User: The target is an AraC/XylS-type helix-turn-helix protein from Acidobacteriota: MNKADSRDTADRLSAIVANSLDTQAKTQDLARQAYQSRTQFHRLFRIVVEETPGAMRRRLLLERAAYQLAHTGMSVTDVALDANYGSLEAFTRGFRKAFRISPSLYRRMRDPHFH

The starting minibinder is: SFLEEAKKIVKEYKEEMEKVPENDHKKIAEIAKKYTNKLKDLYDKIVEEAEKNGGKLSEEEKILLIIILIVIAAIIHYLIYKPGPKATEIFVNN

Predicted complex (target, then binder):
Amino acid sequence: MNKADSRDTADRLSAIVANSLDTQAKTQDLARQAYQSRTQFHRLFRIVVEETPGAMRRRLLLERAAYQLAHTGMSVTDVALDANYGSLEAFTRGFRKAFRISPSLYRRMRDPHFH
Amino acid sequence: SFLEEAKKIVKEYKEEMEKVPENDHKKIAEIAKKYTNKLKDLYDKIVEEAEKNGGKLSEEEKILLIIILIVIAAIIHYLIYKPGPKATEIFVNN
Repeated sequence: MNKADSRDTADRLSAIVANSLDTQAKTQDLARQAYQSRTQFHRLFRIVVEETPGAMRRRLLLERAAYQLAHTGMSVTDVALDANYGSLEAFTRGFRKAFRISPSLYRRMRDPHFH
Repeated sequence: SFLEEAKKIVKEYKEEMEKVPENDHKKIAEIAKKYTNKLKDLYDKIVEEAEKNGGKLSEEEKILLIIILIVIAAIIHYLIYKPGPKATEIFVNN
């Protein structure tokens, strides 16, 4: 499969995920009801998932950031902003904690010219 | 209980996925499909049980349904961003 076909497939799955999140209005209504029991939501979430909702969100955003560094031309600064970090410094610390190397080094190691 | 069933499914997913190399796209897609289907089945089971009881979900059941949807979305997110388009294509075409 070539790169263009792979991107088309990823776009299709992104639409499936977005459609799953289109139940967000009903999920948000349920979450608003559960929001009054925020402590119980976090408790049950930790029992089932074994991490906090915030930790999961941070991990997912860093996984997307790693993809963006490896497969797109986004600047490291733009990747950091897209991952909801307030500074490149904070992003670099969080990324290094998760991936054991800096975002810039990660990009360089995944550059096709190193194949 | 539904809570213990959900916990078991998530634990098994993590254990199976942890053993698979990131470049084994076929195995990653298989595991993702298996566990999203198990989570969908549990979701339907909770709803079906509530329908038998007059259609009312307890507060715990409402929260658990939300958590199940979040986990499904997290599994799909991993397919999109970690192993890349090949695993995603296999998942979609299953």

Where do they meet?

Model: Binder helices 1 and 3 cover a hydrophobic patch around the target's Phe41, Leu44, Phe45 and Val48, and helix 3 continues toward its Leu60 and Tyr67. All structures and binding effects here are a model's predictions, not measurements.

User: Round one makes the binder replacements V10Y and I67M. Val10 touches the target's Val48, and Ile67 its Leu44, Phe45 and Val48. What happens?

Model: Computed binding drops sharply, and no reliable pose remains. The patch may not accommodate a bulky ring or a flexible methionine, but either could be responsible.

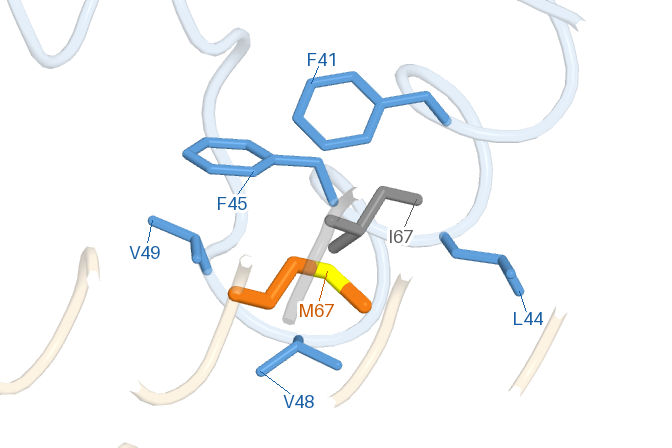
I67M by target Leu44, Phe45 and Val48, with the old side chain gray, the new orange and the target blue. Dashes in these pictures mark polar contacts in a single prediction; a bond that most other predictions lack is treated as absent in the text.

User: What about V10S, I63V, I66M and Y81L? Besides Val10's contact, Ile63 meets target Gln40, Phe41 and Leu44, Ile66 meets Thr27 and Ala31, and Tyr81 meets Arg64 and Tyr67.

Model: They are predicted to impair binding severely, leaving the placement uncertain. Three side chains shrink, possibly costing too much packing.

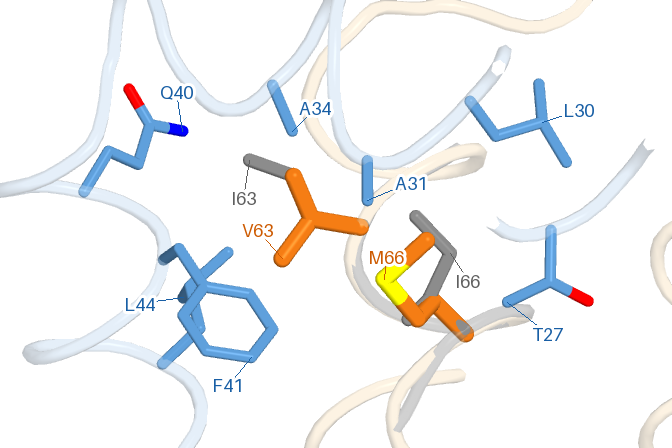
I66M and I63V overlaid on the earlier pose, near target Thr27, Ala31 and Phe41.

User: And I63W with A74I, where Ala74 rests against target Met56?

Model: Computed binding falls steeply, without a trustworthy pose. Both add bulk at existing contacts, so crowding is plausible.

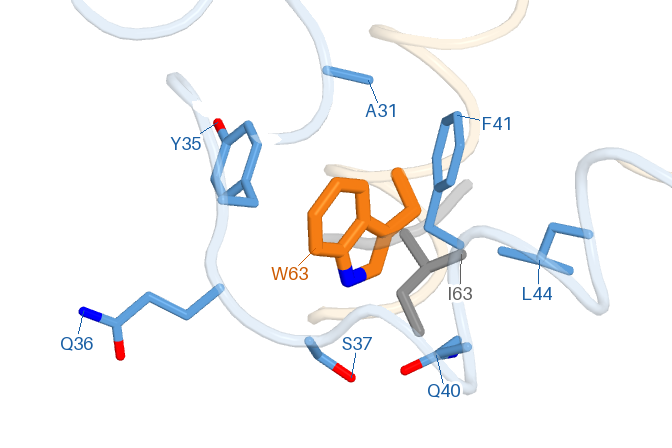
I63W beside target Gln40, Phe41 and Leu44.

User: Lys11, in helix 1, has no stable target contact. What does K11R do?

Model: Predicted binding holds level. Arg11 forms a salt bridge with target Glu50, but exposed ion pairs often add little. The start remains the working design.

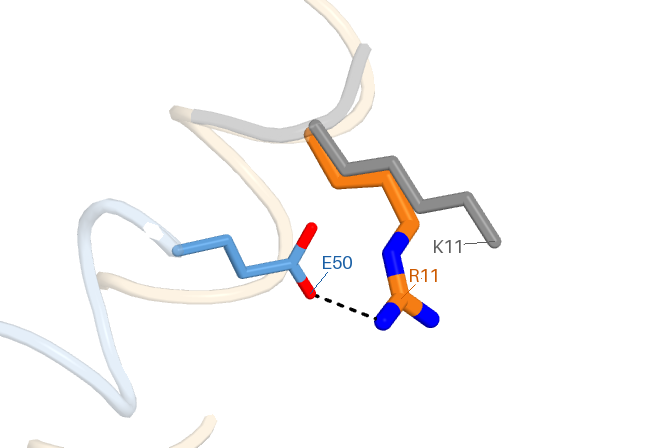
K11R with target Glu50.

User: How about I67L, I76W, L79W and T88Y? Ile67 sits on the patch, Ile76 grazes target Val17, Leu79 makes no lasting contact, and Thr88 touches target Leu13.

Model: Computed binding goes far down, and the pose is unresolved. Three new aromatics and a reshaped central side chain leave the cause open.

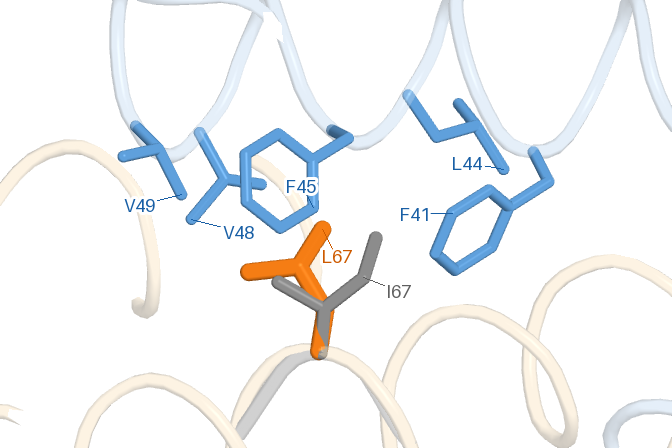
I67L overlaid on the earlier pose, by target Leu44, Phe45 and Val48.

User: His77 lies against target Leu60 and hydrogen-bonds to its backbone. What about H77S?

Model: It is predicted to impair binding. Ser77 holds no steady contact, probably being too short to reach in this pose.

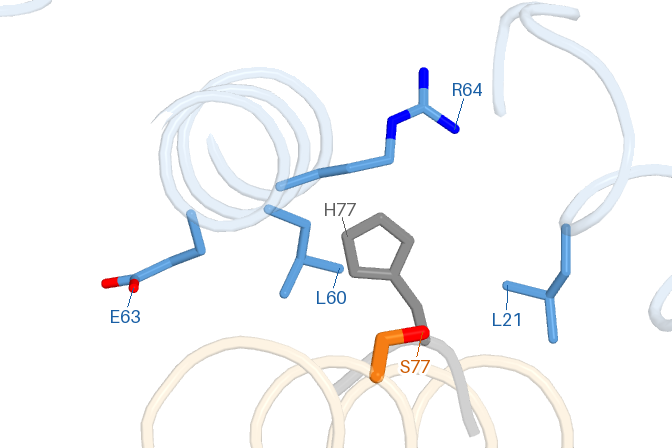
H77S near target Leu60 and Arg64.

User: And I67F on the patch, with F91L at a position lacking regular target contact?

Model: Computed binding plunges, with no dependable pose. The patch may need isoleucine's shape, though Phe91 could matter to the binder's fold.

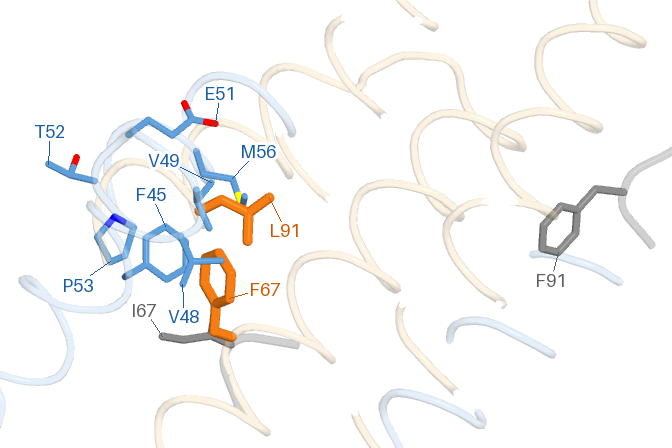
I67F and F91L overlaid on the earlier pose, with target Phe45, Val48 and Met56.

User: Lys14 hydrogen-bonds to the backbone of target Val49. Does K14R matter?

Model: Predicted binding is essentially unchanged. Arg14 keeps that bond and pairs with target Glu51, but nearby target Arg59 may offset the attraction.

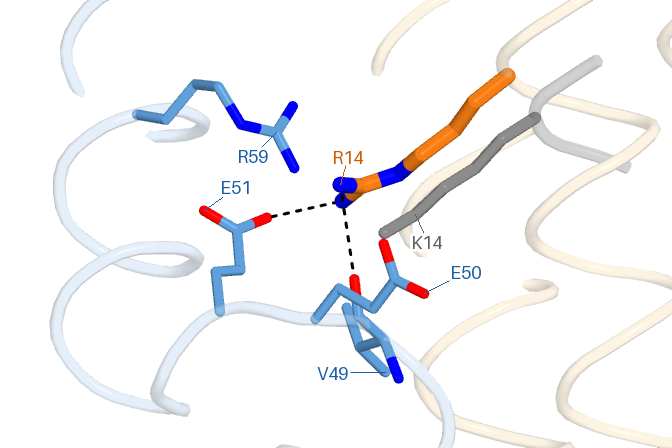
K14R among target Val49, Glu51 and Arg59.

User: Tyr78, in helix 3, only brushes target Glu63. What about Y78E?

Model: This is predicted to improve binding, and it enters the working design. Glu78 forms a salt bridge with target Arg59 and lies against Leu60, apparently outweighing repulsion from Glu63.

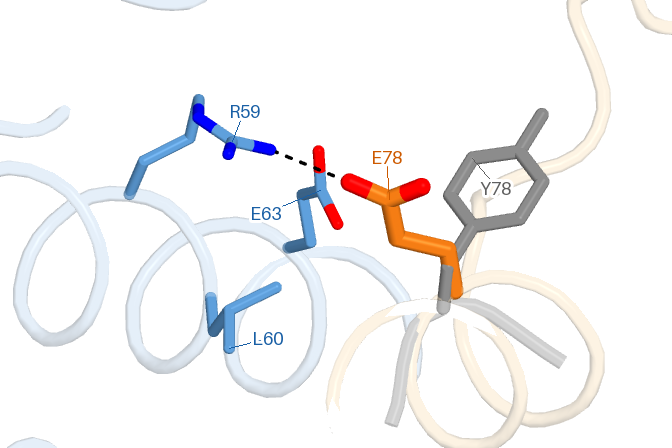
Y78E with target Arg59, Leu60 and Glu63.

User: What does K11R do on this background, where Lys11 still lacks a partner?

Model: Computed binding hardly moves, so it is set aside. Arg11 again reaches target Glu50, while binder Glu59 hydrogen-bonds to target Ser37 and binder His77 touches target Val17, without evident benefit.

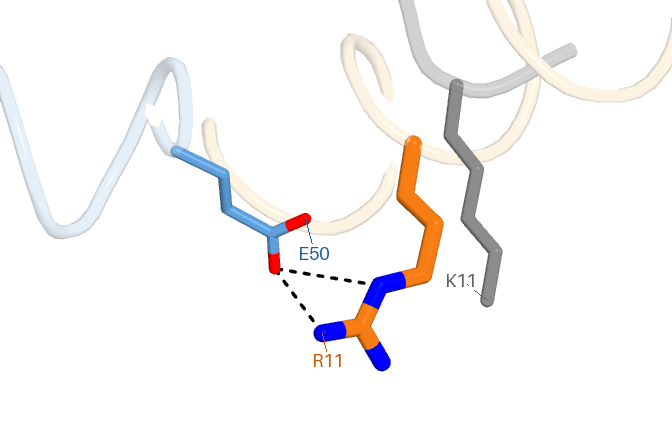
K11R beside target Glu50.

User: And E78D with Y81H? Glu78 holds target Arg59 and Leu60, and Tyr81 lies on Arg64 and Tyr67.

Model: Computed binding goes down. His81 keeps both partners, but Asp78 loses its two while staying near target Glu63. Aspartate is probably too short, although the smaller ring may contribute.

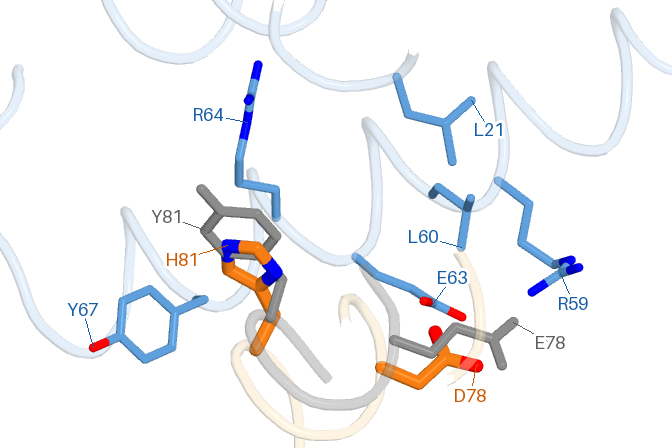
Y81H and E78D by target Arg59, Glu63, Arg64 and Tyr67.

User: What about K11R, T36E, H77S and V92L? Here only His77 has steady contacts, with target Leu60 and Arg64.

Model: Together they are predicted to improve binding, and all join the working design. The pose shifts: Arg11 pairs with target Glu50, Ser77 skims Leu21 and Leu60, and binder Glu36 and Leu92 have no stable contact. Since H77S alone lowered computed binding, its effect may depend on context. No single replacement can be credited.

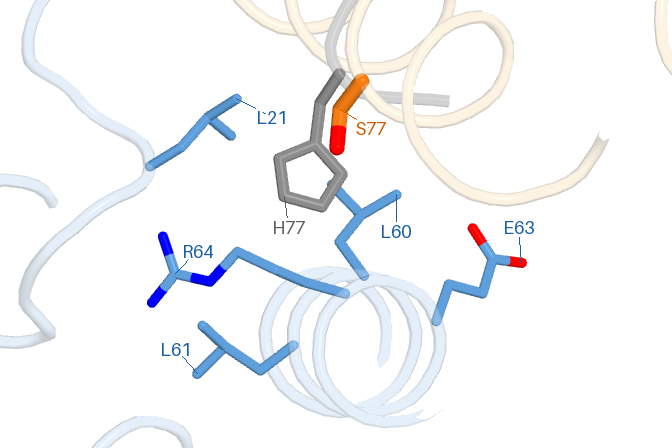
H77S near target Leu21, Leu60 and Arg64.

User: Lys7 now touches target Ile47 and pairs with Glu50, while Ala73 has no steady partner. How do K7R and A73W fare?

Model: The pair is predicted to impair binding. Arg7 touches target Ile47 and Val48 but loses the salt bridge. Trp73 meets target Leu21, and binder Val47 meets target Arg7. The lost bridge or tryptophan's bulk could be the cost.

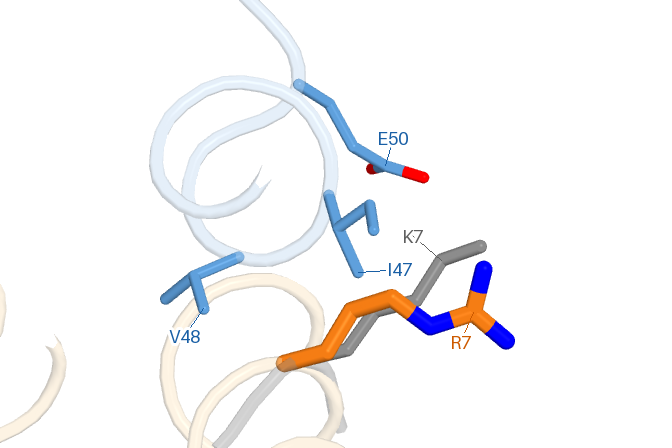
K7R with target Ile47, Val48 and Glu50.

User: And P83Y with N94Q? Neither Pro83, in helix 3, nor the terminal Asn94 holds on to the target.

Model: Computed binding goes up, and both enter the working design. The pose shifts, yet neither new residue makes steady contact, so contacts don't explain the gain. Removing proline might alter the binder's backbone.

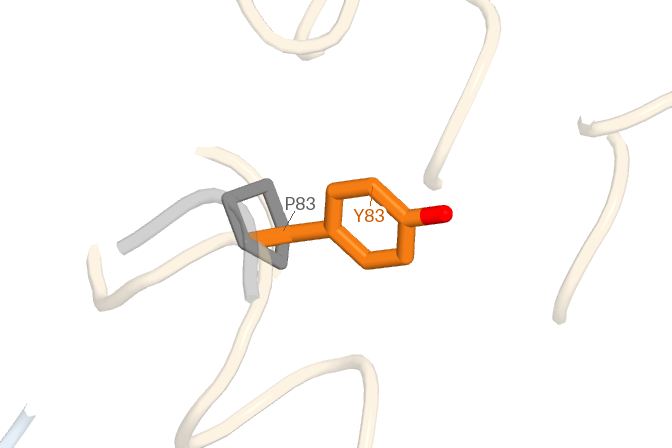
P83Y, with the old binder overlaid on the new pose and no target residue close enough to draw.

User: What about K7R with I66A? Lys7 now touches only target Ile47, and Ile66 meets Thr27 and Ala31.

Model: Predicted binding stays similar, so neither is kept. Arg7 adds target Val48 and a Glu50 salt bridge, and binder Leu3 also reaches Val48. Ala66 loses both contacts, which may be dispensable or compensated.

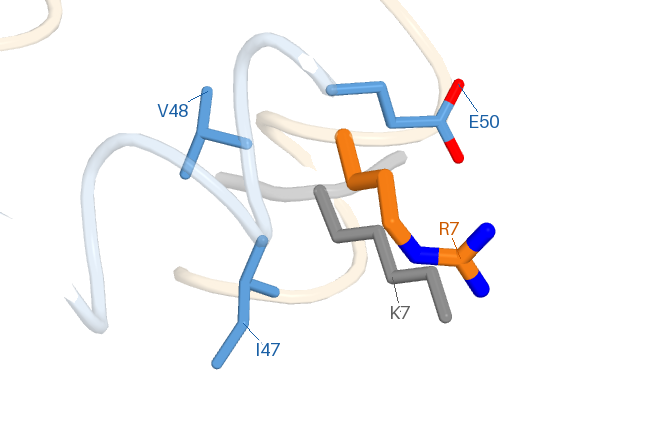
K7R by target Ile47, Val48 and Glu50.

User: And L3Y, A6F, E60F and N93D? Leu3 touches target Leu44 and Ile47, Ala6 touches Val48, Glu60 grazes Gln40 and Leu44, and Asn93 has no regular partner.

Model: They are predicted to impair binding greatly. Tyr3, Phe6 and Phe60 settle around target Leu44 and Val48, and Asp93 stays free. Binder Lys7 gains target Val48, but binder Ile67 loses it, and the Arg11 salt bridge disappears. The rings probably wedge the helices out of place.

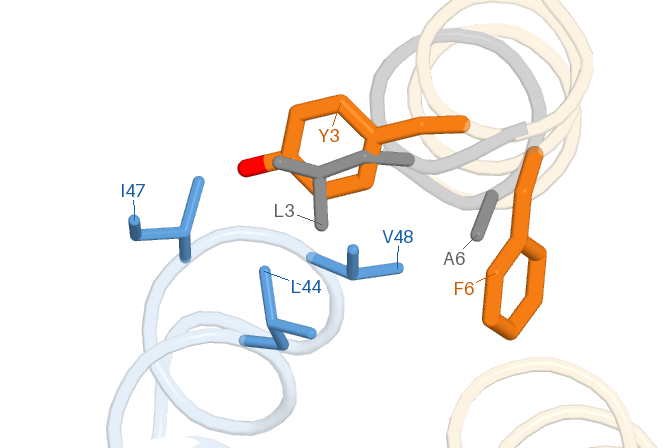
L3Y and A6F against target Leu44, Ile47 and Val48.

User: What about K7R alone, with Lys7 on target Ile47?

Model: Computed binding is about the same, so lysine stays. The added target Val48 and Glu50 contacts recur, as does binder Leu3's contact with Val48. This suggests that I66A cost little, and that A73W drove the earlier decline.

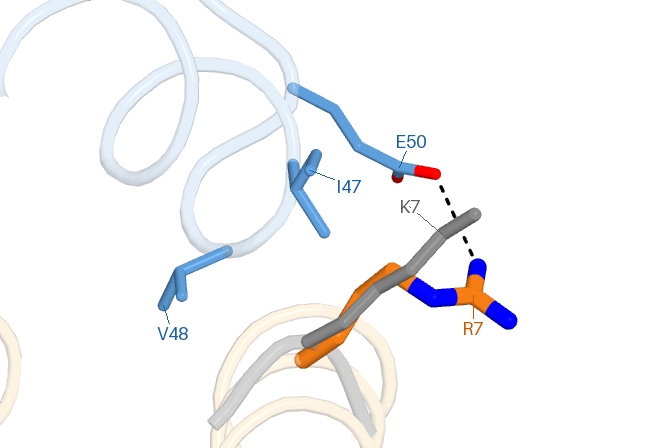
K7R alongside target Ile47, Val48 and Glu50.

User: Which design is best overall?

Model: The one carrying K11R, T36E, H77S, Y78E, P83Y, V92L and N94Q, with a confidently modelled interface and far better predicted binding than the start: SFLEEAKKIVREYKEEMEKVPENDHKKIAEIAKKYENKLKDLYDKIVEEAEKNGGKLSEEEKILLIIILIVIAAIISELIYKYGPKATEIFLNQ

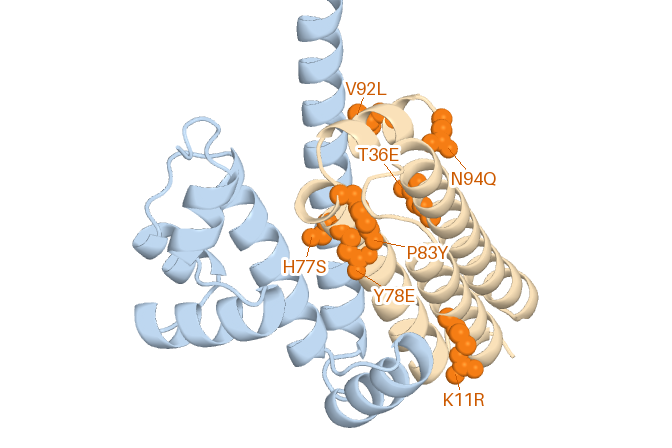
The final complex, target pale blue and binder pale orange, with changed side chains as orange spheres.

User: What does this target want from a binder?

Model: The predictions favor branched aliphatic side chains on the target's Phe41, Leu44, Phe45 and Val48 patch, supplied by binder Leu3, Ile63, Ile67 and Ile70. Binder Ala6 and Ala74 provide small contacts with target Val48 and Met56, while Ile66 seems less essential.

Around that core, they favor glutamate at binder position 78, long enough to reach target Arg59, and retain Tyr81 against target Arg64 and Tyr67. Binder positions 7, 11 and 14 accept lysine or arginine, with extra salt bridges adding little alone.

They argue against crowding the patch with aromatics or altering Ile63 and Ile67, although those replacements always came with others.